# Substitutions in a two-helix binder for a CopG family transcriptional regulator

The target is a CopG family transcriptional regulator from Halorubraceae; the sequence shown may be one domain of it.

Target sequence: MKDRQVRLRDDHYQYVQDSAFTLSGLVREAINDVMEGKDEFPSATSRDTDEHELIRTSVTVTDEHEEYLRSQDVVFSVFVHQLIEKRMMRERKLEQLEEEWEDGLD

Starting binder sequence: SIEAEYRRFVETMNTGQSLIALLTDKAEMTTALAGIDAKSKDPDNEAAIKYRRVVEAEISTIETKIARTTEKLRQLLRGYLERLAARLAQ

Computed backbone of the complex, before any changes:
């Protein structure tokens, strides 16, 4: 197990703190998905942090994950940022679809 | 070593917590699906079709993760029991 430091947007930090999952667990599963060819690392090298405080936290990954990350051209903070954003956006989409359905109930 | 055993224990606990979270997520999605089925009377309601499709995709994703997490938890627990049995046999 290896520790990686990452700074999260304050809203991302709060979202993770309010959830039942752990950030390390989420990140390790996302790396597994990439290693298995089910997903890709982001090509972007920056993230939108405007109007947000950044909160420092630690993510624990396996030795295999660390070696793989070092072999890839990935910015870890961007990877974690997008991972949290994707999860939050899927939740918002589900809420919007539920509202659209409820408005059309007969 | 003692440190290695402690790390495995922590990993086991975190894996169990992840599994509980996934099962909770699945229960919520299953409830949503049942609600669609109970309240939608028009099979051609386009909003209901869209919502159902996304909920079903979410359930499929969650089930894959439950299977993976369950297998990881099984391997961790089996490893622990095997190491314990070896120590008691001495």
């Amino acid at each position: 197990m290896k520790d990686r430091q990452v700074r999260l947007r304050d809203d991302h930090y709060q979202y993770v703190q309010d959830s039942a999952f752990t950030l390390s667990g989420l990140v390790r599963e996302a790396i597994n998905d990439v290693m298995e060819g089910k997903d890709e690392f982001p090509s972007a090298t920056s993230r939108d942090t405007d109007e947000h405080e950044l909160i420092r936290t630690s993510v624990t990954v396996t030795d295999e994950h660390e070696e793989y990350l070092r072999s890839q051209d990935v910015v870890f903070s961007v990877f974690v940022h997008q991972l949290i954003e994707k999860r939050m956006m899927r939740e918002r989409k589900l809420e919007q679809l539920e509202e659209e359905w409820e408005d059309g109930l007969d | 070593s003692i440190e290695a055993e402690y790390r495995r224990f922590v990993e086991t606990m975190n894996t169990g917590q992840s599994l509980i979270a996934l099962l909770t997520d699945k229960a919520e999605m299953t409830t949503a699906l049942a609600g669609i089925d109970a309240k939608s009377k028009d099979p051609d309601n386009e909003a209901a079709i869209k919502y159902r499709r996304v909920v079903e995709a979410e359930i499929s994703t969650i089930e894959t993760k439950i299977a993976r997490t369950t297998e990881k938890l099984r391997q961790l627990l089996r490893g622990y029991l095997e190491r314990l049995a070896a120590r008691l046999a001495q």

Structures and outcomes alike are computed, not measured: the effect of each substitution is inferred from how favorably a structure prediction model rates the resulting interface.

1. What happens with glutamine in place of Glu58, midway along the binder's second helix? The substitution is predicted to impair binding, so the starting design remains the reference. In that design, Glu58 lies against the target's Arg90 and forms a salt bridge with it. With glutamine, the model no longer settles on a clear placement, so no new contacts can be read. A likely reason is charge: glutamine is about as long as glutamate and still polar, but it is neutral and cannot pair with arginine's positive charge.

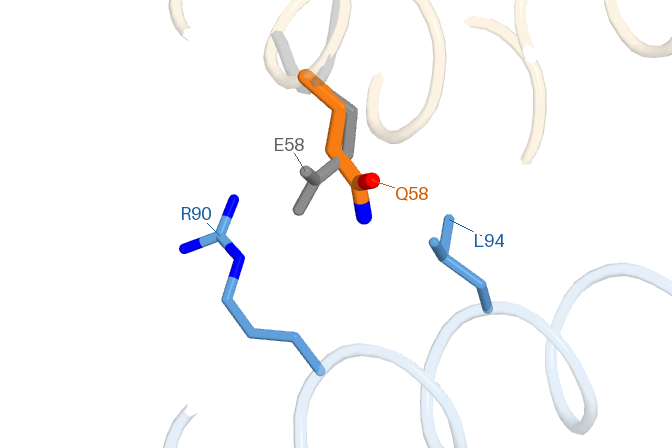
Glutamine in place of Glu58, laid onto the earlier design's pose, with the target's Arg90 and Leu94; the old side chain is gray, the new one orange and the target's residues blue. These views use one predicted model apiece and draw its polar contacts as dashes; a bond that most other predictions lack is treated as absent in the text.

2. If a charged partner for Arg90 is removed, can an aromatic ring take over? The next step tries phenylalanine in place of Glu58, and it too is predicted to impair binding. The reference keeps its glutamate. Again the prediction gives no trustworthy position for the new side chain. Phenylalanine is large and could in principle lie against an arginine, but it carries no negative charge, and that loss probably matters here as well.

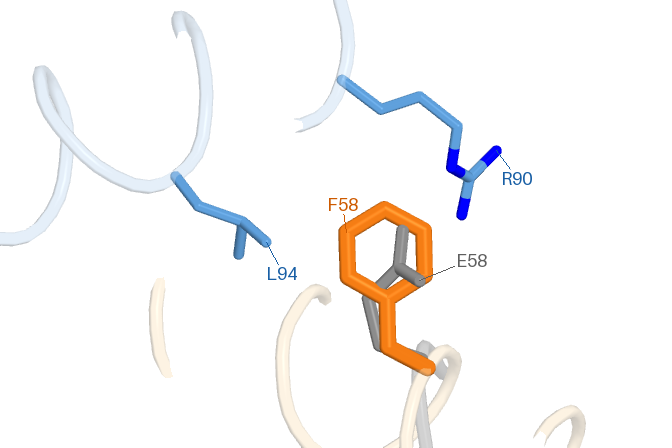
Phenylalanine in place of Glu58, laid onto the earlier design's pose, with the target's Arg90 and Leu94.

3. What does leucine do in place of Met29, on the binder's first helix? It is predicted to improve binding, and the substitution is carried forward into the reference. Met29 rests on the target's Leu94, whereas Leu29 only grazes it. Elsewhere, the binder's Gln17 now sits against the target's Thr22. Both old and new side chains are greasy, so the character of the site is kept. The weaker contact with Leu94 does not explain the gain, and whether Gln17 contributes is unclear.

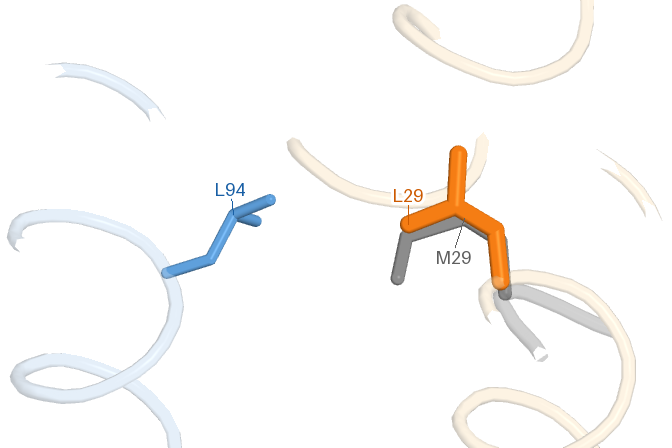
Leucine in place of Met29, near the target's Leu94.

4. Suppose position 58 keeps its negative charge but loses length: does aspartate in place of Glu58 work? It is predicted to impair binding greatly, and the reference stays as it was, with Leu29 and Glu58. In this reference, Glu58 still lies against the target's Arg90, though its salt bridge is not steadily present. The aspartate version has no reliable modelled placement. Aspartate is one carbon shorter than glutamate, so it probably reaches Arg90 less well; charge alone seems not to be enough.

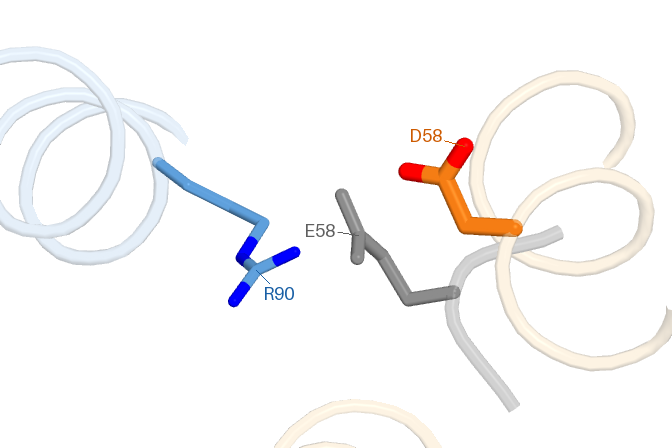
Aspartate in place of Glu58, with the target's Arg90.

5. Can a residue matter without a steady contact? Lys41 lies in the loop joining the binder's two helices, and this step puts asparagine in its place. The substitution is predicted to impair binding greatly and is not kept. Lys41 has no lasting contact with the target in the reference, and the asparagine version has no dependable pose to compare. The swap removes a positive charge and shortens the side chain, but the contacts do not show why that should cost so much.

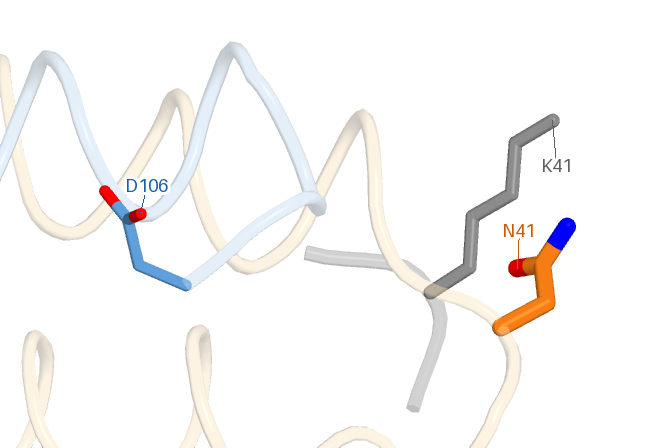
Asparagine in place of Lys41, with the target's Asp106 nearby.

6. Is a slightly larger greasy side chain welcome at a greasy contact? Isoleucine in place of Val54, on the second helix, is predicted to impair binding by a large margin, so valine stays in the reference. Val54 nestles against the target's Leu94 and Leu97. With isoleucine, the model loses confidence in how the partners sit together. Since the two side chains differ by only one carbon, the likeliest reading is that space here is tight.

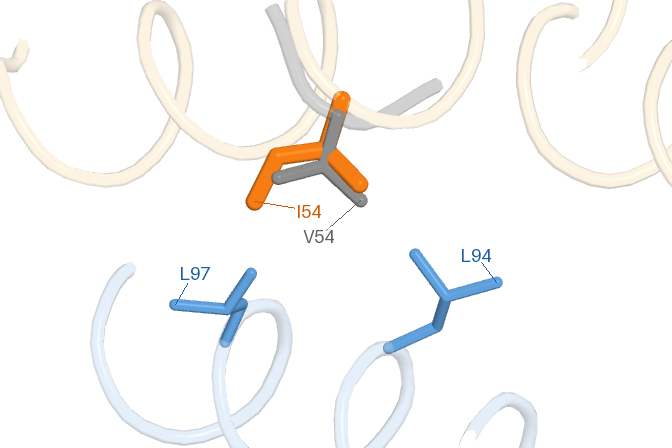
Isoleucine in place of Val54, with the target's Leu94 and Leu97.

7. And what if a greasy side chain is trimmed instead? Valine in place of Ile36, toward the end of the first helix, is likewise predicted to impair binding greatly. The reference retains isoleucine. Ile36 covers part of the target's Trp101, a broad aromatic surface. The valine version yields no firm arrangement from which to read a replacement contact. Valine is one carbon smaller, so it probably covers the tryptophan less fully.

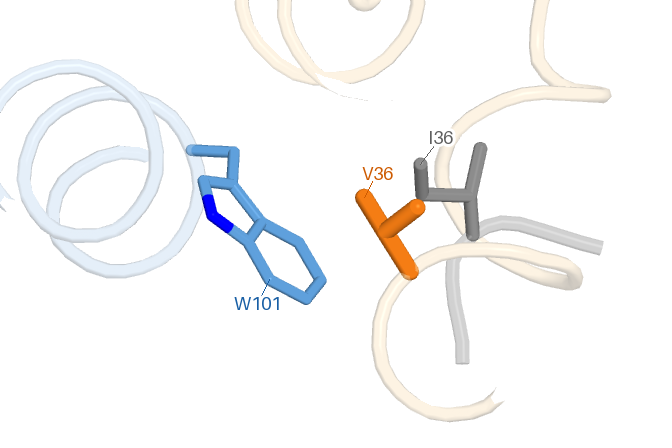
Valine in place of Ile36, with the target's Trp101.

8. Does Glu11, near the start of the first helix, do better as a greasy residue, given that its neighbor on the target is Met1? With valine in place of Glu11, the design is predicted to impair binding relative to the reference, which therefore keeps glutamate. Glu11 touches Met1, while the position of Val11 cannot be read with confidence. Valine is both shorter and uncharged, so either lost reach or lost charge may be responsible; this single substitution cannot separate them.

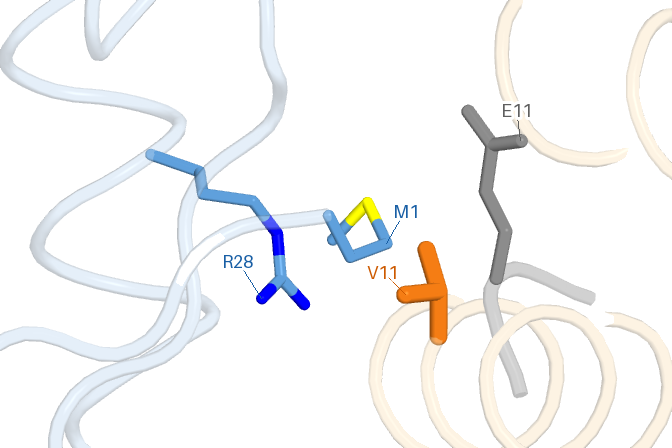
Valine in place of Glu11, with the target's Met1 and Arg28.

9. What changes when one positive side chain replaces another, away from the target? Arginine in place of Lys72, on the second helix, is predicted to improve binding and joins Leu29 in the reference. Neither Lys72 nor Arg72 has a steady contact with the target. Nearby, the binder's Thr69 gains a hydrogen bond to the target's Glu29, while Gln17 leaves Thr22. The positive charge is preserved, but no direct contact by residue 72 accounts for the benefit.

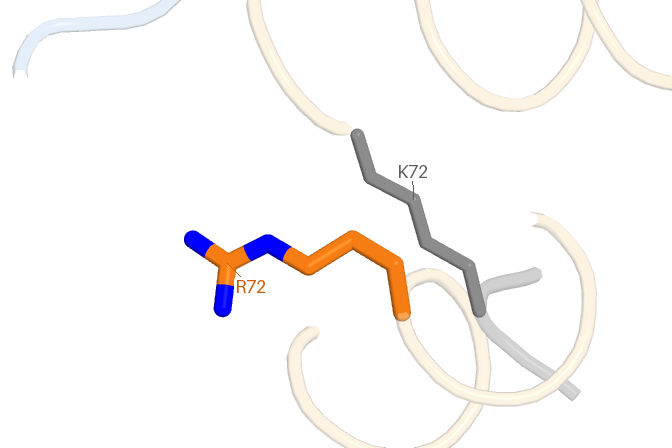
Arginine in place of Lys72, where no target residue is close enough to be drawn.

10. How much can a single methyl group be worth? Glycine in place of Ala47, on the second helix, is predicted to impair binding greatly, and the reference holds on to alanine. Ala47 sits against the target's Trp101. After the substitution, the predicted interface is too uncertain to interpret. Glycine has no side chain to offer the tryptophan and also makes helices more flexible, so lost contact, a looser helix or both could explain the result.

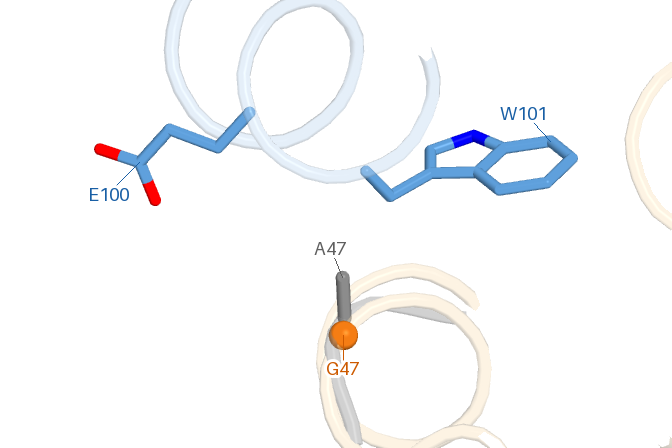
Glycine in place of Ala47, with the target's Glu100 and Trp101.

11. Now add a methyl group rather than remove one: what does threonine do in place of Ser18, on the first helix? This substitution is predicted to improve binding greatly, and the reference now carries Thr18, Leu29 and Arg72. Ser18 only brushes the target's Gly25 and Arg28; Thr18 rests against Glu29. Threonine keeps serine's hydroxyl and adds a methyl, so a plausible reason is that the extra bulk fills space the smaller residue leaves open.

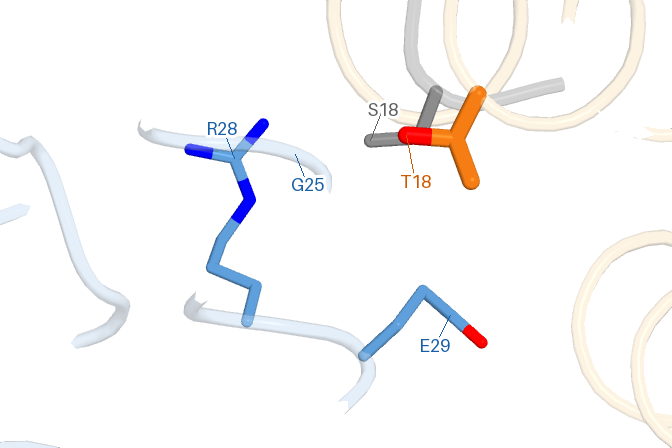
Threonine in place of Ser18, with the target's Gly25, Arg28 and Glu29.

12. Does Tyr51, on the second helix, need its ring, or would any large greasy residue do? Leucine in place of Tyr51 is predicted to impair binding greatly, leaving tyrosine in the reference. Tyr51 spans the target's Leu97, Glu98 and Trp101. Leu51 still touches Leu97 and Glu98 but not Trp101. Ala48 moves against that tryptophan, while Lys39 loses Leu105 and Ser40 loses its hydrogen bond to Trp101. The smaller, non-aromatic side chain probably cannot replace tyrosine's reach across the tryptophan.

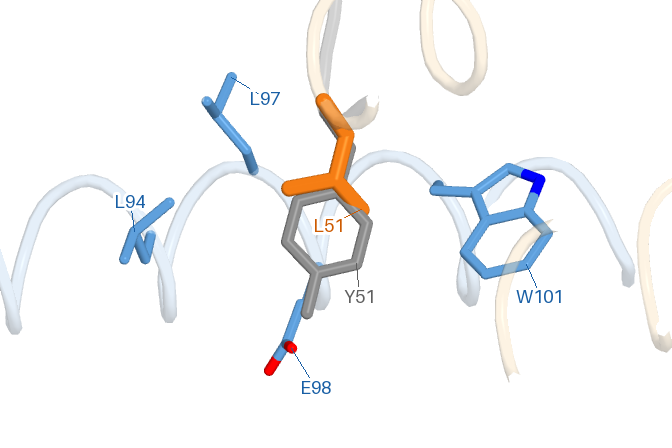
Leucine in place of Tyr51, with the target's Leu94, Leu97, Glu98 and Trp101.

13. What if a polar residue on the first helix turns greasy? Leucine in place of Asn14 is predicted to leave binding about the same, so it is not carried forward and the reference keeps asparagine. Both Asn14 and Leu14 lie against the target's Arg28. Since leucine lacks asparagine's polar group and the outcome barely moves, that group is probably not essential here.

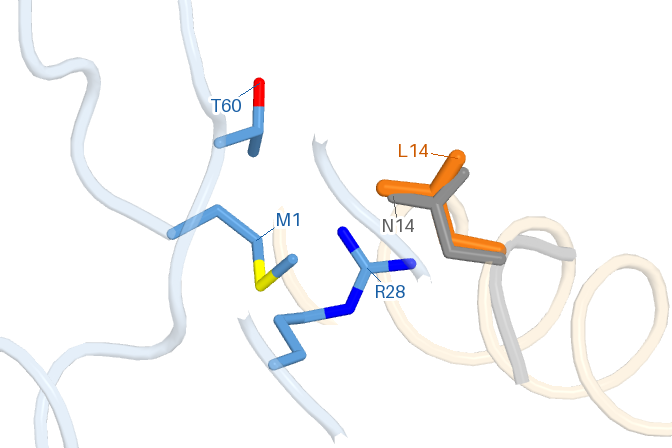
Leucine in place of Asn14, with the target's Met1, Arg28 and Thr60.

14. Position 58 returns: can leucine in place of Glu58 hold Arg90 by bulk alone? It is predicted to impair binding greatly, and glutamate remains in the reference. This time the contact is visible, because Leu58 still lies against the target's Arg90. Ala47 also gains Glu100, Ala48 gains Trp101 and Tyr51 gains Leu94, while Ser40 loses its hydrogen bond to Trp101. Touching Arg90 is evidently not sufficient in the model, and the missing negative charge is the likely reason.

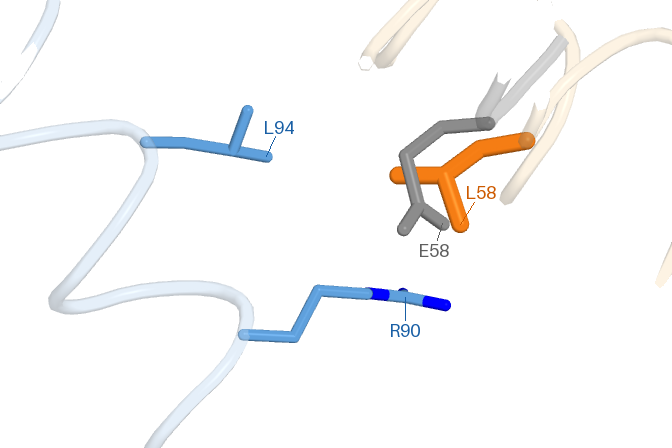
Leucine in place of Glu58, with the target's Arg90 and Leu94.

15. If asparagine's polar group matters little at position 14, what happens when most of the side chain goes too? Alanine in place of Asn14 is predicted to improve binding, and it enters the reference alongside Thr18, Leu29 and Arg72. Asn14 lies against the target's Arg28, whereas Ala14 just skims Arg28 and Met1. The contact with Arg28 therefore seems to be worth little: leucine keeps it without benefit, and alanine nearly gives it up without penalty. Why alanine actually gains is not shown by the contacts.

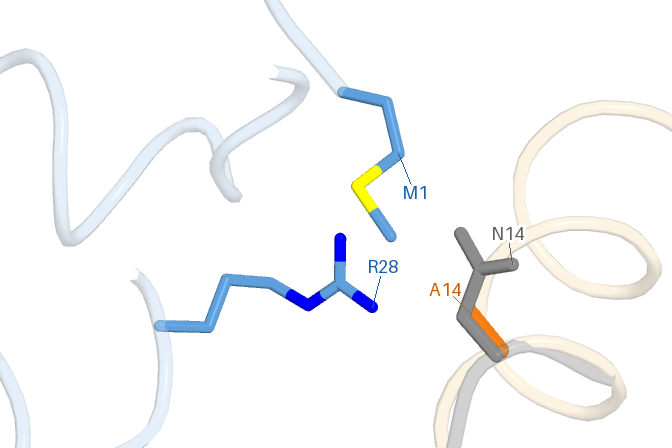
Alanine in place of Asn14, with the target's Met1 and Arg28.

16. Is there room for a larger residue at position 21 of the first helix? Valine in place of Ala21 is predicted to impair binding greatly, so alanine stays. Ala21 touches the target's Ala20 and Phe21; Val21 keeps Phe21 but loses Ala20. Its neighbors suffer as well, with Leu22 coming away from Phe21 and Thr24 from Ala20. Valine's added bulk probably pushes against a close fit.

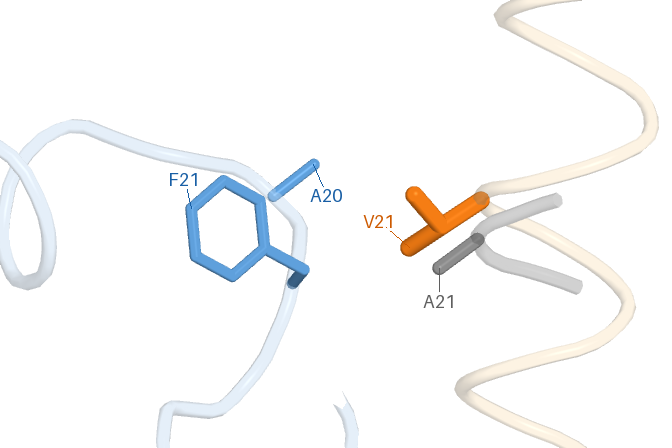
Valine in place of Ala21, with the target's Ala20 and Phe21.

The best design overall is the reference after alanine replaces Asn14. It combines four substitutions: Ala14, Thr18, Leu29 and Arg72. Together they are predicted to improve binding greatly over the starting design.

Final binder sequence: SIEAEYRRFVETMATGQTLIALLTDKAELTTALAGIDAKSKDPDNEAAIKYRRVVEAEISTIETKIARTTERLRQLLRGYLERLAARLAQ

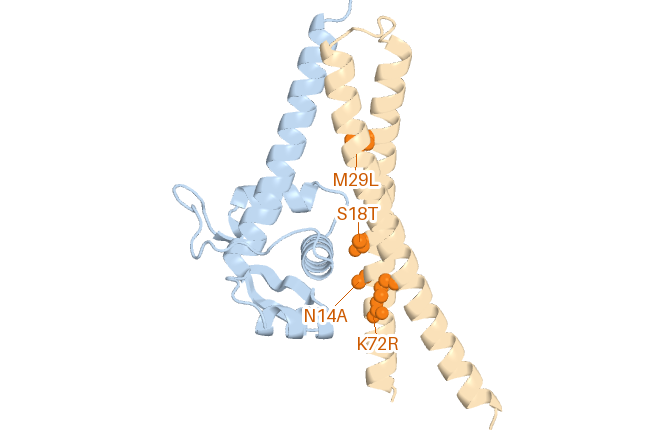
The whole final complex, with the target pale blue, the binder pale orange and the side chains that differ from the start shown as orange spheres.

What, then, does this target want from a binder? Around its Leu94, Leu97 and Trp101, the predictions favor closely fitted greasy and aromatic side chains: Ile36, Ala47, Tyr51 and Val54. Every substitution tried at these four positions is predicted to cost a great deal, whether it adds a carbon or removes some. Against Arg90, they favor glutamate at position 58, with both negative charge and length; glutamine, phenylalanine, aspartate and leucine all fall short.

Near the target's Ala20 and Phe21, a small residue such as Ala21 is favored, and valine appears too bulky. Beside Glu29, Thr18 is favored over serine. At position 14, alanine is favored, while asparagine and leucine come out about equal. Glu11 is preferred to valine near Met1, though the reason is unsettled.

The final model also places Asp25 in a salt bridge with the target's Arg87, Lys65 with Asp33, and Arg68 with Glu29, Asp33 and Glu36. These opposite-charge pairings look sensible to keep, but no step tests them directly.

Finally, contact alone is an incomplete guide. Leu29 and Arg72 are favored without a stronger contact of their own, and Lys41 is favored over asparagine without any steady contact. The predictions favor avoiding changes of size in the tight greasy patch, avoiding loss of charge or reach opposite Arg90, and not assuming that a residue away from the target is free to change.